Scientist: The surface our nanobody covers combines helices, strands and loops of a DUF6968 domain-containing protein from Nocardia.

The target sequence is MTSIDLNDYGEFGDPIATRELISGETGGPVVVDIGAPRPHPAGWVCPYRITGIGSEPITRGVPGVDSMQALQDAVLIVGDVLASTGHPVTFHGGEPGLRRLSDR

The starting nanobody is EVQLVESGGGLVQPGGSLRLSCVGSGRFSIFFEMGWYRQAPGQEPEFLARIMGLTFIEYADSVKGRFTISRDLAKSTVYLQMDYLKPEDTAVYYCNAETFDGTEEAWGQGTQVTVSS

This is the structural model for those sequences.
Amino acid sequence: MTSIDLNDYGEFGDPIATRELISGETGGPVVVDIGAPRPHPAGWVCPYRITGIGSEPITRGVPGVDSMQALQDAVLIVGDVLASTGHPVTFHGGEPGLRRLSDR
Amino acid sequence: EVQLVESGGGLVQPGGSLRLSCVGSGRFSIFFEMGWYRQAPGQEPEFLARIMGLTFIEYADSVKGRFTISRDLAKSTVYLQMDYLKPEDTAVYYCNAETFDGTEEAWGQGTQVTVSS
């Protein structure tokens, strides 16, 4: 049907933004990274990466028509992705502080 | 678990319009991908339209210009506006969704659309 693979964004690279959280299950770190937006057949993609919940990172490229939209959408989406895992996390002893689209 | 419920199907005359809705529920409030497919008797399912992420929309060539997909993020709902309907659009229309982490996919039970005089 479609040949677009949003995870085909190459290397994640150095994150441009990071939030370190604490797992309520293990007490260990859960790290949310935003990677740099980059060109892609979908226009632009901005990858996110969540590490510390399972044995493998959760990652996906978030599409946008330009780098600004891809970045903005990745920041908005990653909160919902984290919540969808059902994994308890805290930020400095409180809520993760990441925006969620469902909160609007 | 993820549940999808379609509505808005029915009988309509050629040239008419219908708006289908698909409401998602369960532990996920927003899906990474939501879309629409249809299946006529004796045929394979046909992709119609989808939204990936927040802004990326694709349409099948067969419906481009006549069908419009949209979503209401607060209601976890995706819509399919169908205009200029033809008898060949008669089918069961299915909603499909994929979770943000790509681990689960869900389908609705379908809603019948019938276009006839």

Colleague: Every structure and outcome here is computed, and none is measured. Numbering is sequential along each chain, with no antibody scheme. Substitutions are always in the binder, and each mutant is built on and compared with the running best.

Scientist: What does Arg27Ser do? This CDR1 arginine only grazes target Ser84.

Colleague: The prediction is essentially unchanged, so the starting design stays. Serine makes no lasting contact, and the arginine probably contributes little.

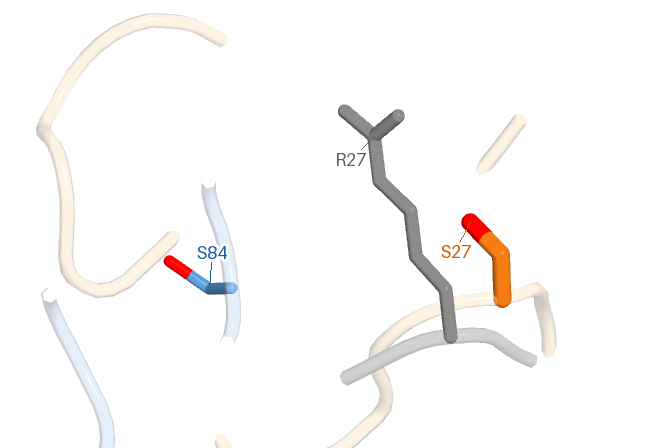
Arg27Ser near target Ser84, with the old side chain in gray, the new one in orange and target residues in blue. In every panel, a dashed line is a polar contact in that particular model; the discussion ignores those that don't recur across predictions.

Scientist: And Phe100Met, in CDR3? Phenylalanine rests on target Ile77, Asp80 and Val81, and has a backbone hydrogen bond with target Tyr48.

Colleague: The calculation favors it, and it becomes the running best. Methionine loses the hydrogen bond but keeps the packing. A flexible chain may fit this helix face more easily than a rigid ring.

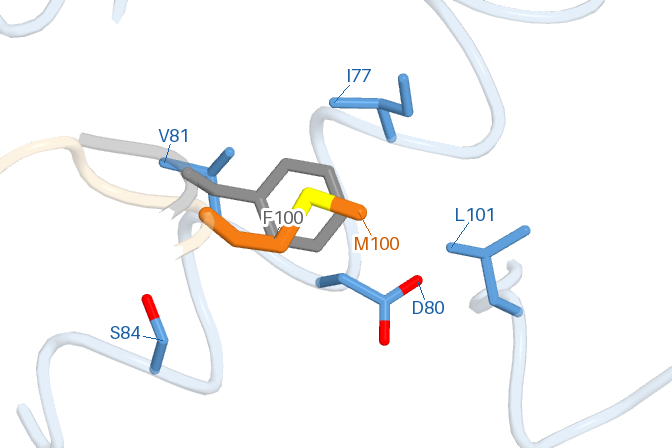
Phe100Met with target Ile77, Asp80, Val81, Ser84 and Leu101.

Scientist: Next is Ile30Arg + Gly53Ala + Leu54Val + Glu58Leu. Ile30 touches target Leu101, and Leu54 touches target Asp73, Ile77 and Leu101. Gly53 and Glu58 only brush the surface.

Colleague: This mutant comes out behind in the prediction. Val54 keeps the leucine's partners, while Ala53 and Leu58 make little contact. Arg30 forms a salt bridge with target Asp80 but sits near target Arg100. Repulsion there might offset the gain, though no substitution is isolated.

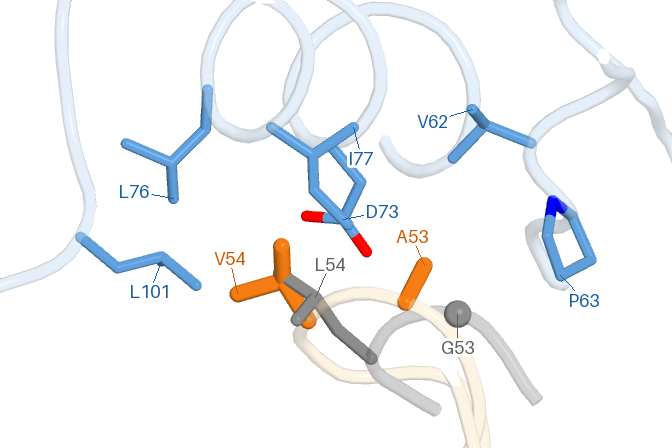
Leu54Val and Gly53Ala with target Val62, Pro63, Asp73, Leu76, Ile77 and Leu101.

Scientist: What about Phe56Trp, in CDR2? The ring lies against target Ile4, Ala42 and Pro63.

Colleague: It is a better predicted binder and the new running best. Tryptophan keeps those contacts and adds target Gly43, Gly64 and Val65, while binder Glu58 gains a hydrogen bond to the backbone of target Ile4. Small residues and exposed backbone probably leave room for the broader ring.

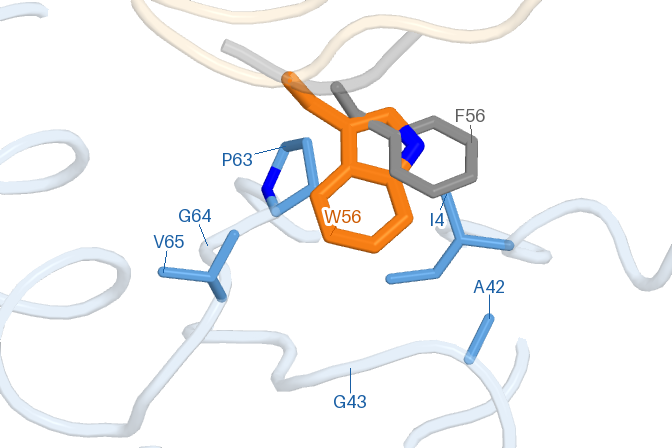
Phe56Trp with target Ile4, Ala42, Gly43, Pro63, Gly64 and Val65.

Scientist: Glu98 in CDR3 forms a salt bridge with target Arg60. How does Glu98Phe fare?

Colleague: It is strongly disfavored by the calculation. Phenylalanine finds no stable partner, and binder Glu58 loses its hold on target Ser3 and Ile4. In this setting, nothing seems to compensate for the lost salt bridge.

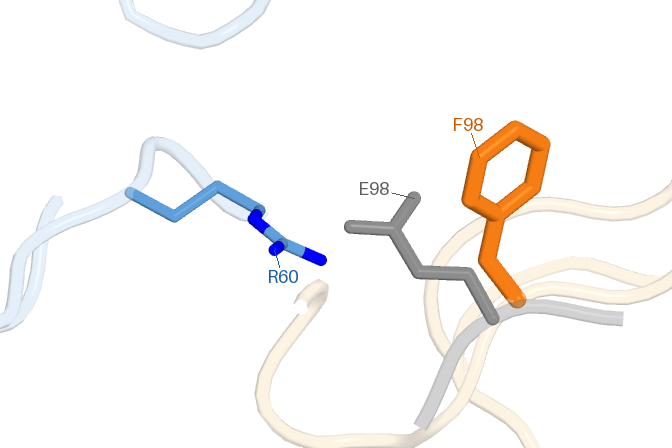
Glu98Phe with target Arg60.

Scientist: Then Phe32Asp, in CDR1, where the ring contacts target Leu6, Arg60 and Ile77?

Colleague: That falls far behind, and the prediction cannot place the binder reliably. There are no new contacts to interpret, but a short charged group is plausibly a poor replacement for a ring among hydrophobic neighbors.

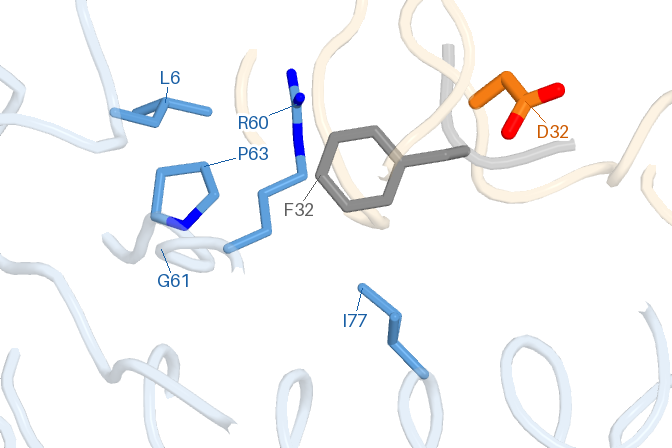
Phe32Asp with target Leu6, Arg60, Gly61, Pro63 and Ile77.

Scientist: What happens with Gly102Asp? This CDR3 glycine just skims target Arg60.

Colleague: It is a much poorer predicted binder, even though aspartate forms a salt bridge with Arg60. Binder Trp56 loses touch with target Gly43 and Val65. Perhaps the loop needs glycine's small size or backbone freedom.

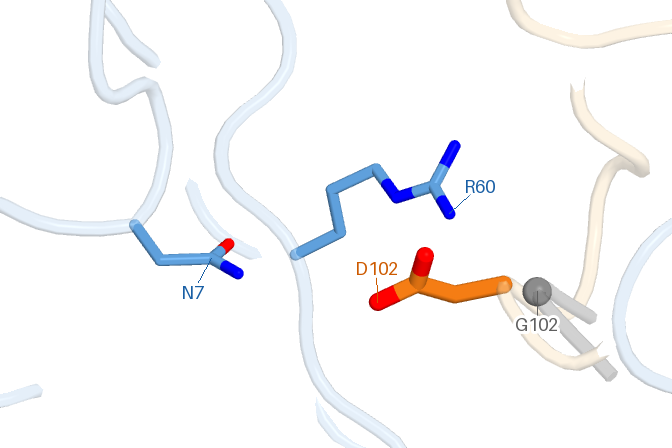
Gly102Asp with target Asn7 and Arg60.

Scientist: Consider Ile30Arg + Gly53Arg + Leu54Ile + Trp56Tyr. Ile30 touches target Leu101 and Ser102, Gly53 grazes target Pro63, Leu54 lies on the helix around target Ile77, and Trp56 covers its broad patch.

Colleague: The calculation disfavors it heavily and gives no dependable binding arrangement. Arginines may crowd the interface while tyrosine covers less, but the effects cannot be separated.

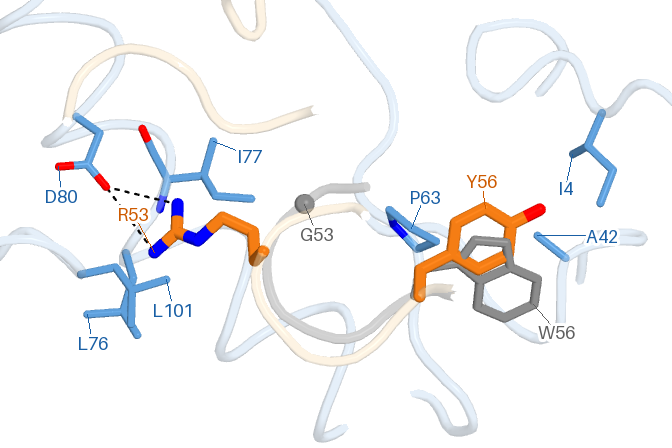
Trp56Tyr and Gly53Arg with target Ile4, Ala42, Pro63, Leu76, Ile77, Asp80 and Leu101.

Scientist: And Ile30Lys + Phe32Thr + Thr55Ser + Asp101Arg? Ile30 and Phe32 make the contacts we described. Thr55 hydrogen-bonds to target Gln69 and Asp73, and Asp101 to target Ser84.

Colleague: It comes out far behind in the prediction, and the binder shifts. Ser55 keeps its bond to Gln69, but Lys30, Thr32 and Arg101 make little or no contact. Binder Glu33 gains a salt bridge with target Arg60, which apparently cannot make up for the combined losses.

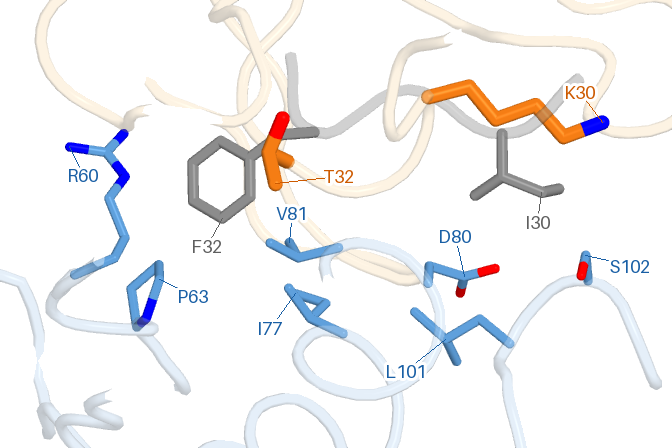
Phe32Thr and Ile30Lys with target Arg60, Pro63, Ile77, Asp80, Val81, Leu101 and Ser102.

Scientist: What of Thr99Val? This CDR3 threonine lightly touches target Arg60 and Ser84.

Colleague: It is a far poorer predicted binder. Valine still brushes Arg60, and the contacts don't explain so large a drop. The threonine hydroxyl might help shape the loop.

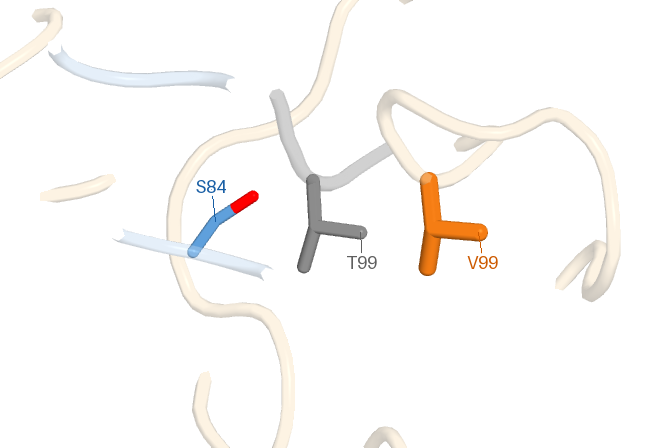
Thr99Val with target Ser84.

Scientist: How about Phe32Met, again replacing the ring against target Leu6, Arg60 and Ile77?

Colleague: The calculation strongly disfavors it. Methionine keeps Arg60 and Ile77 but loses Leu6, and binder Asp101 loses its hydrogen bonds to target Ser84. Hydrophobicity alone seems insufficient, so the ring's shape probably matters.

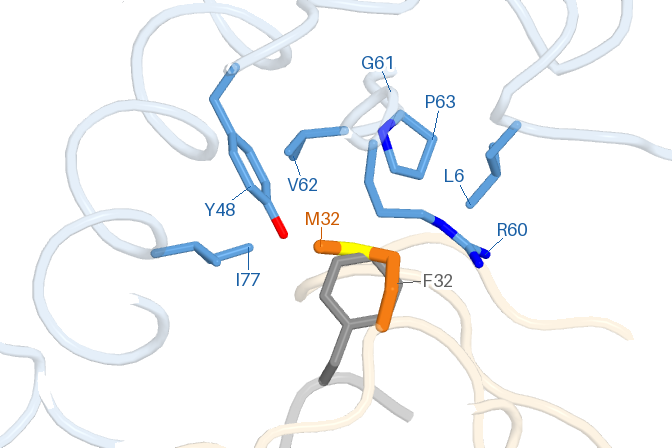
Phe32Met with target Leu6, Tyr48, Arg60, Gly61, Val62, Pro63 and Ile77.

Scientist: Now take Phe28Ser + Ile30Phe + Glu98Phe + Met100Ala. On the target, Phe28 touches Ser84, Ile30 touches Leu101 and Ser102, Glu98 pairs with Arg60, and Met100 rests on Ile77, Asp80 and Val81.

Colleague: This one comes out ahead in the prediction and becomes the running best. Ser28 still touches target Ser84, Ala100 keeps only Val81, and Phe30 spans Ile77, Asp80 and Leu101, possibly using space the methionine vacates. Phe98 again has no stable partner, but target Arg60 gains a backbone hydrogen bond with binder Gly102. The salt bridge is thus dispensable in this combination, though no single substitution can take the credit.

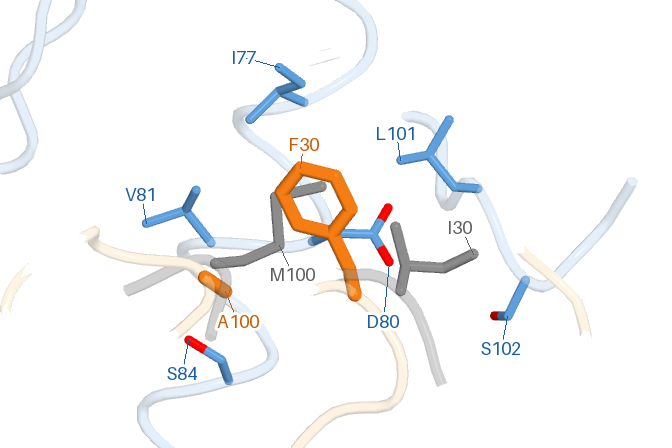
Met100Ala and Ile30Phe with target Ile77, Asp80, Val81, Ser84, Leu101 and Ser102.

Scientist: What about Arg27Ser + Phe30Asn + Trp56Met + Ala100Asn? Arg27 grazes target Ser84, Phe30 and Ala100 lie on the helix, and Trp56 covers the patch around target Pro63.

Colleague: It falls far behind, with no trustworthy placement predicted. Polar groups replacing hydrophobic ones, together with the loss of both rings, may leave too little to anchor the binder.

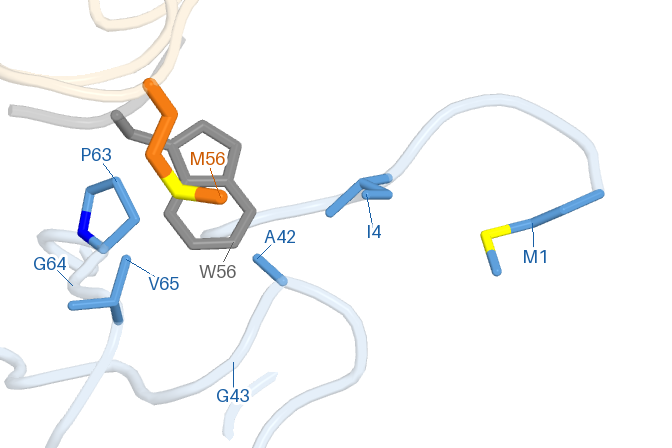
Trp56Met with target Met1, Ile4, Ala42, Gly43, Pro63, Gly64 and Val65.

Scientist: And Trp56Met alone? Tryptophan touches target Ile4, Ala42, Gly43, Pro63, Gly64 and Val65.

Colleague: It is a poorer predicted binder. Methionine holds only Ile4, Ala42 and Pro63, as the original phenylalanine did, which suggests that wider coverage is tryptophan's advantage. The drop is smaller than the previous mutant's, so the other substitutions probably contribute there.

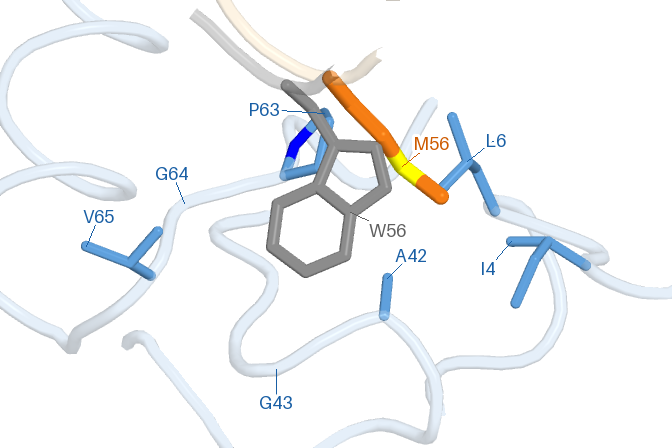
Trp56Met with target Ile4, Leu6, Ala42, Gly43, Pro63, Gly64 and Val65.

Scientist: How does Ser28Gly + Leu54Glu + Trp56Ser + Ala100Leu do? Ser28 touches target Ser84 and Ala100 target Val81. Leu54 meets target Asp73, Leu76, Ile77 and Leu101, and Trp56 covers its usual patch.

Colleague: It is heavily disfavored by the calculation, which settles on no reliable complex. Glutamate would bring negative charge near target Asp73, and serine would uncover the tryptophan's patch. Both are plausible causes, but neither is isolated.

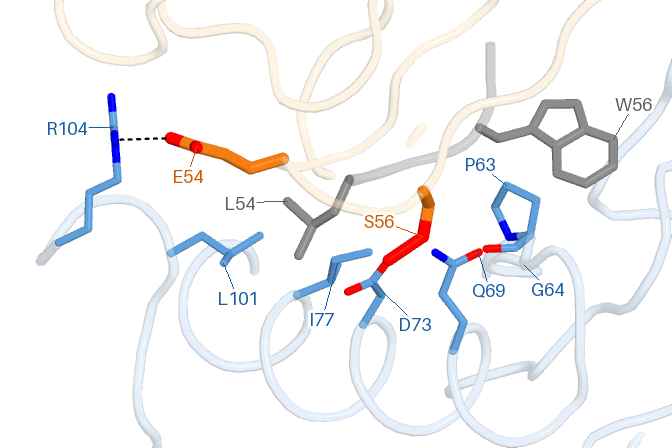
Trp56Ser and Leu54Glu with target Pro63, Gly64, Gln69, Asp73, Ile77, Leu101 and Arg104.

Scientist: And Gly102Glu, where glycine now has its backbone hydrogen bond with target Arg60?

Colleague: It comes out far behind in the prediction. Glutamate forms a salt bridge with Arg60, as aspartate did, while binder Phe32 loses target Ile77. Both results suggest that an acidic side chain here disturbs the fit more than its charge helps.

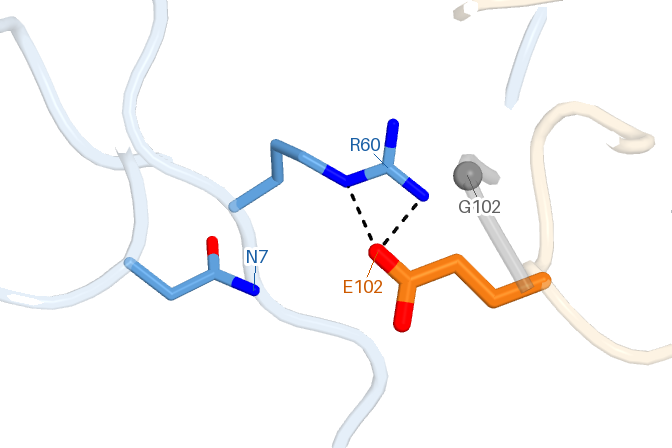
Gly102Glu with target Asn7 and Arg60.

Scientist: Which design is best overall?

Colleague: The one carrying Phe28Ser + Ile30Phe + Phe56Trp + Glu98Phe + Phe100Ala. It is a far better predicted binder than the start, with a confidently modelled interface.

Its sequence is EVQLVESGGGLVQPGGSLRLSCVGSGRSSFFFEMGWYRQAPGQEPEFLARIMGLTWIEYADSVKGRFTISRDLAKSTVYLQMDYLKPEDTAVYYCNAFTADGTEEAWGQGTQVTVSS

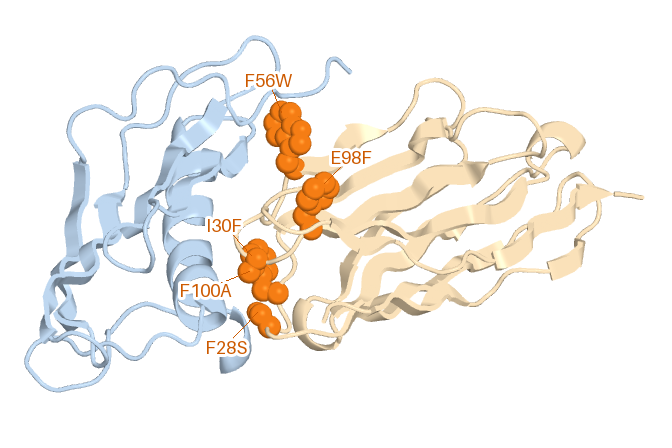
The whole final complex, with the target in pale blue, the binder in pale orange and side chains that differ from the start as orange spheres.

Scientist: So what does this target want from a binder?

Colleague: The predictions favor tryptophan at binder position 56, over the patch around target Pro63, and phenylalanine at 32, against target Leu6, Arg60, Val62 and Ile77. The helical surface is covered by hydrophobic Leu54 and by Phe30 combined with a small Ala100, although those choices are not isolated. Binder Thr55 adds a hydrogen bond to target Asp73, and Glu58 adds others to target Ser3 and Ile4.

In CDR3, the predictions favor keeping Thr99 and Gly102, with target Arg60 held through backbone hydrogen bonds. They argue against shrinking the rings at 32 and 56, placing an acid at 102, or replacing Glu98 with phenylalanine on its own. Mutants that put charges at 30 or 54 also fall behind, always alongside other substitutions. On this surface, a new salt bridge is no guarantee of better predicted binding.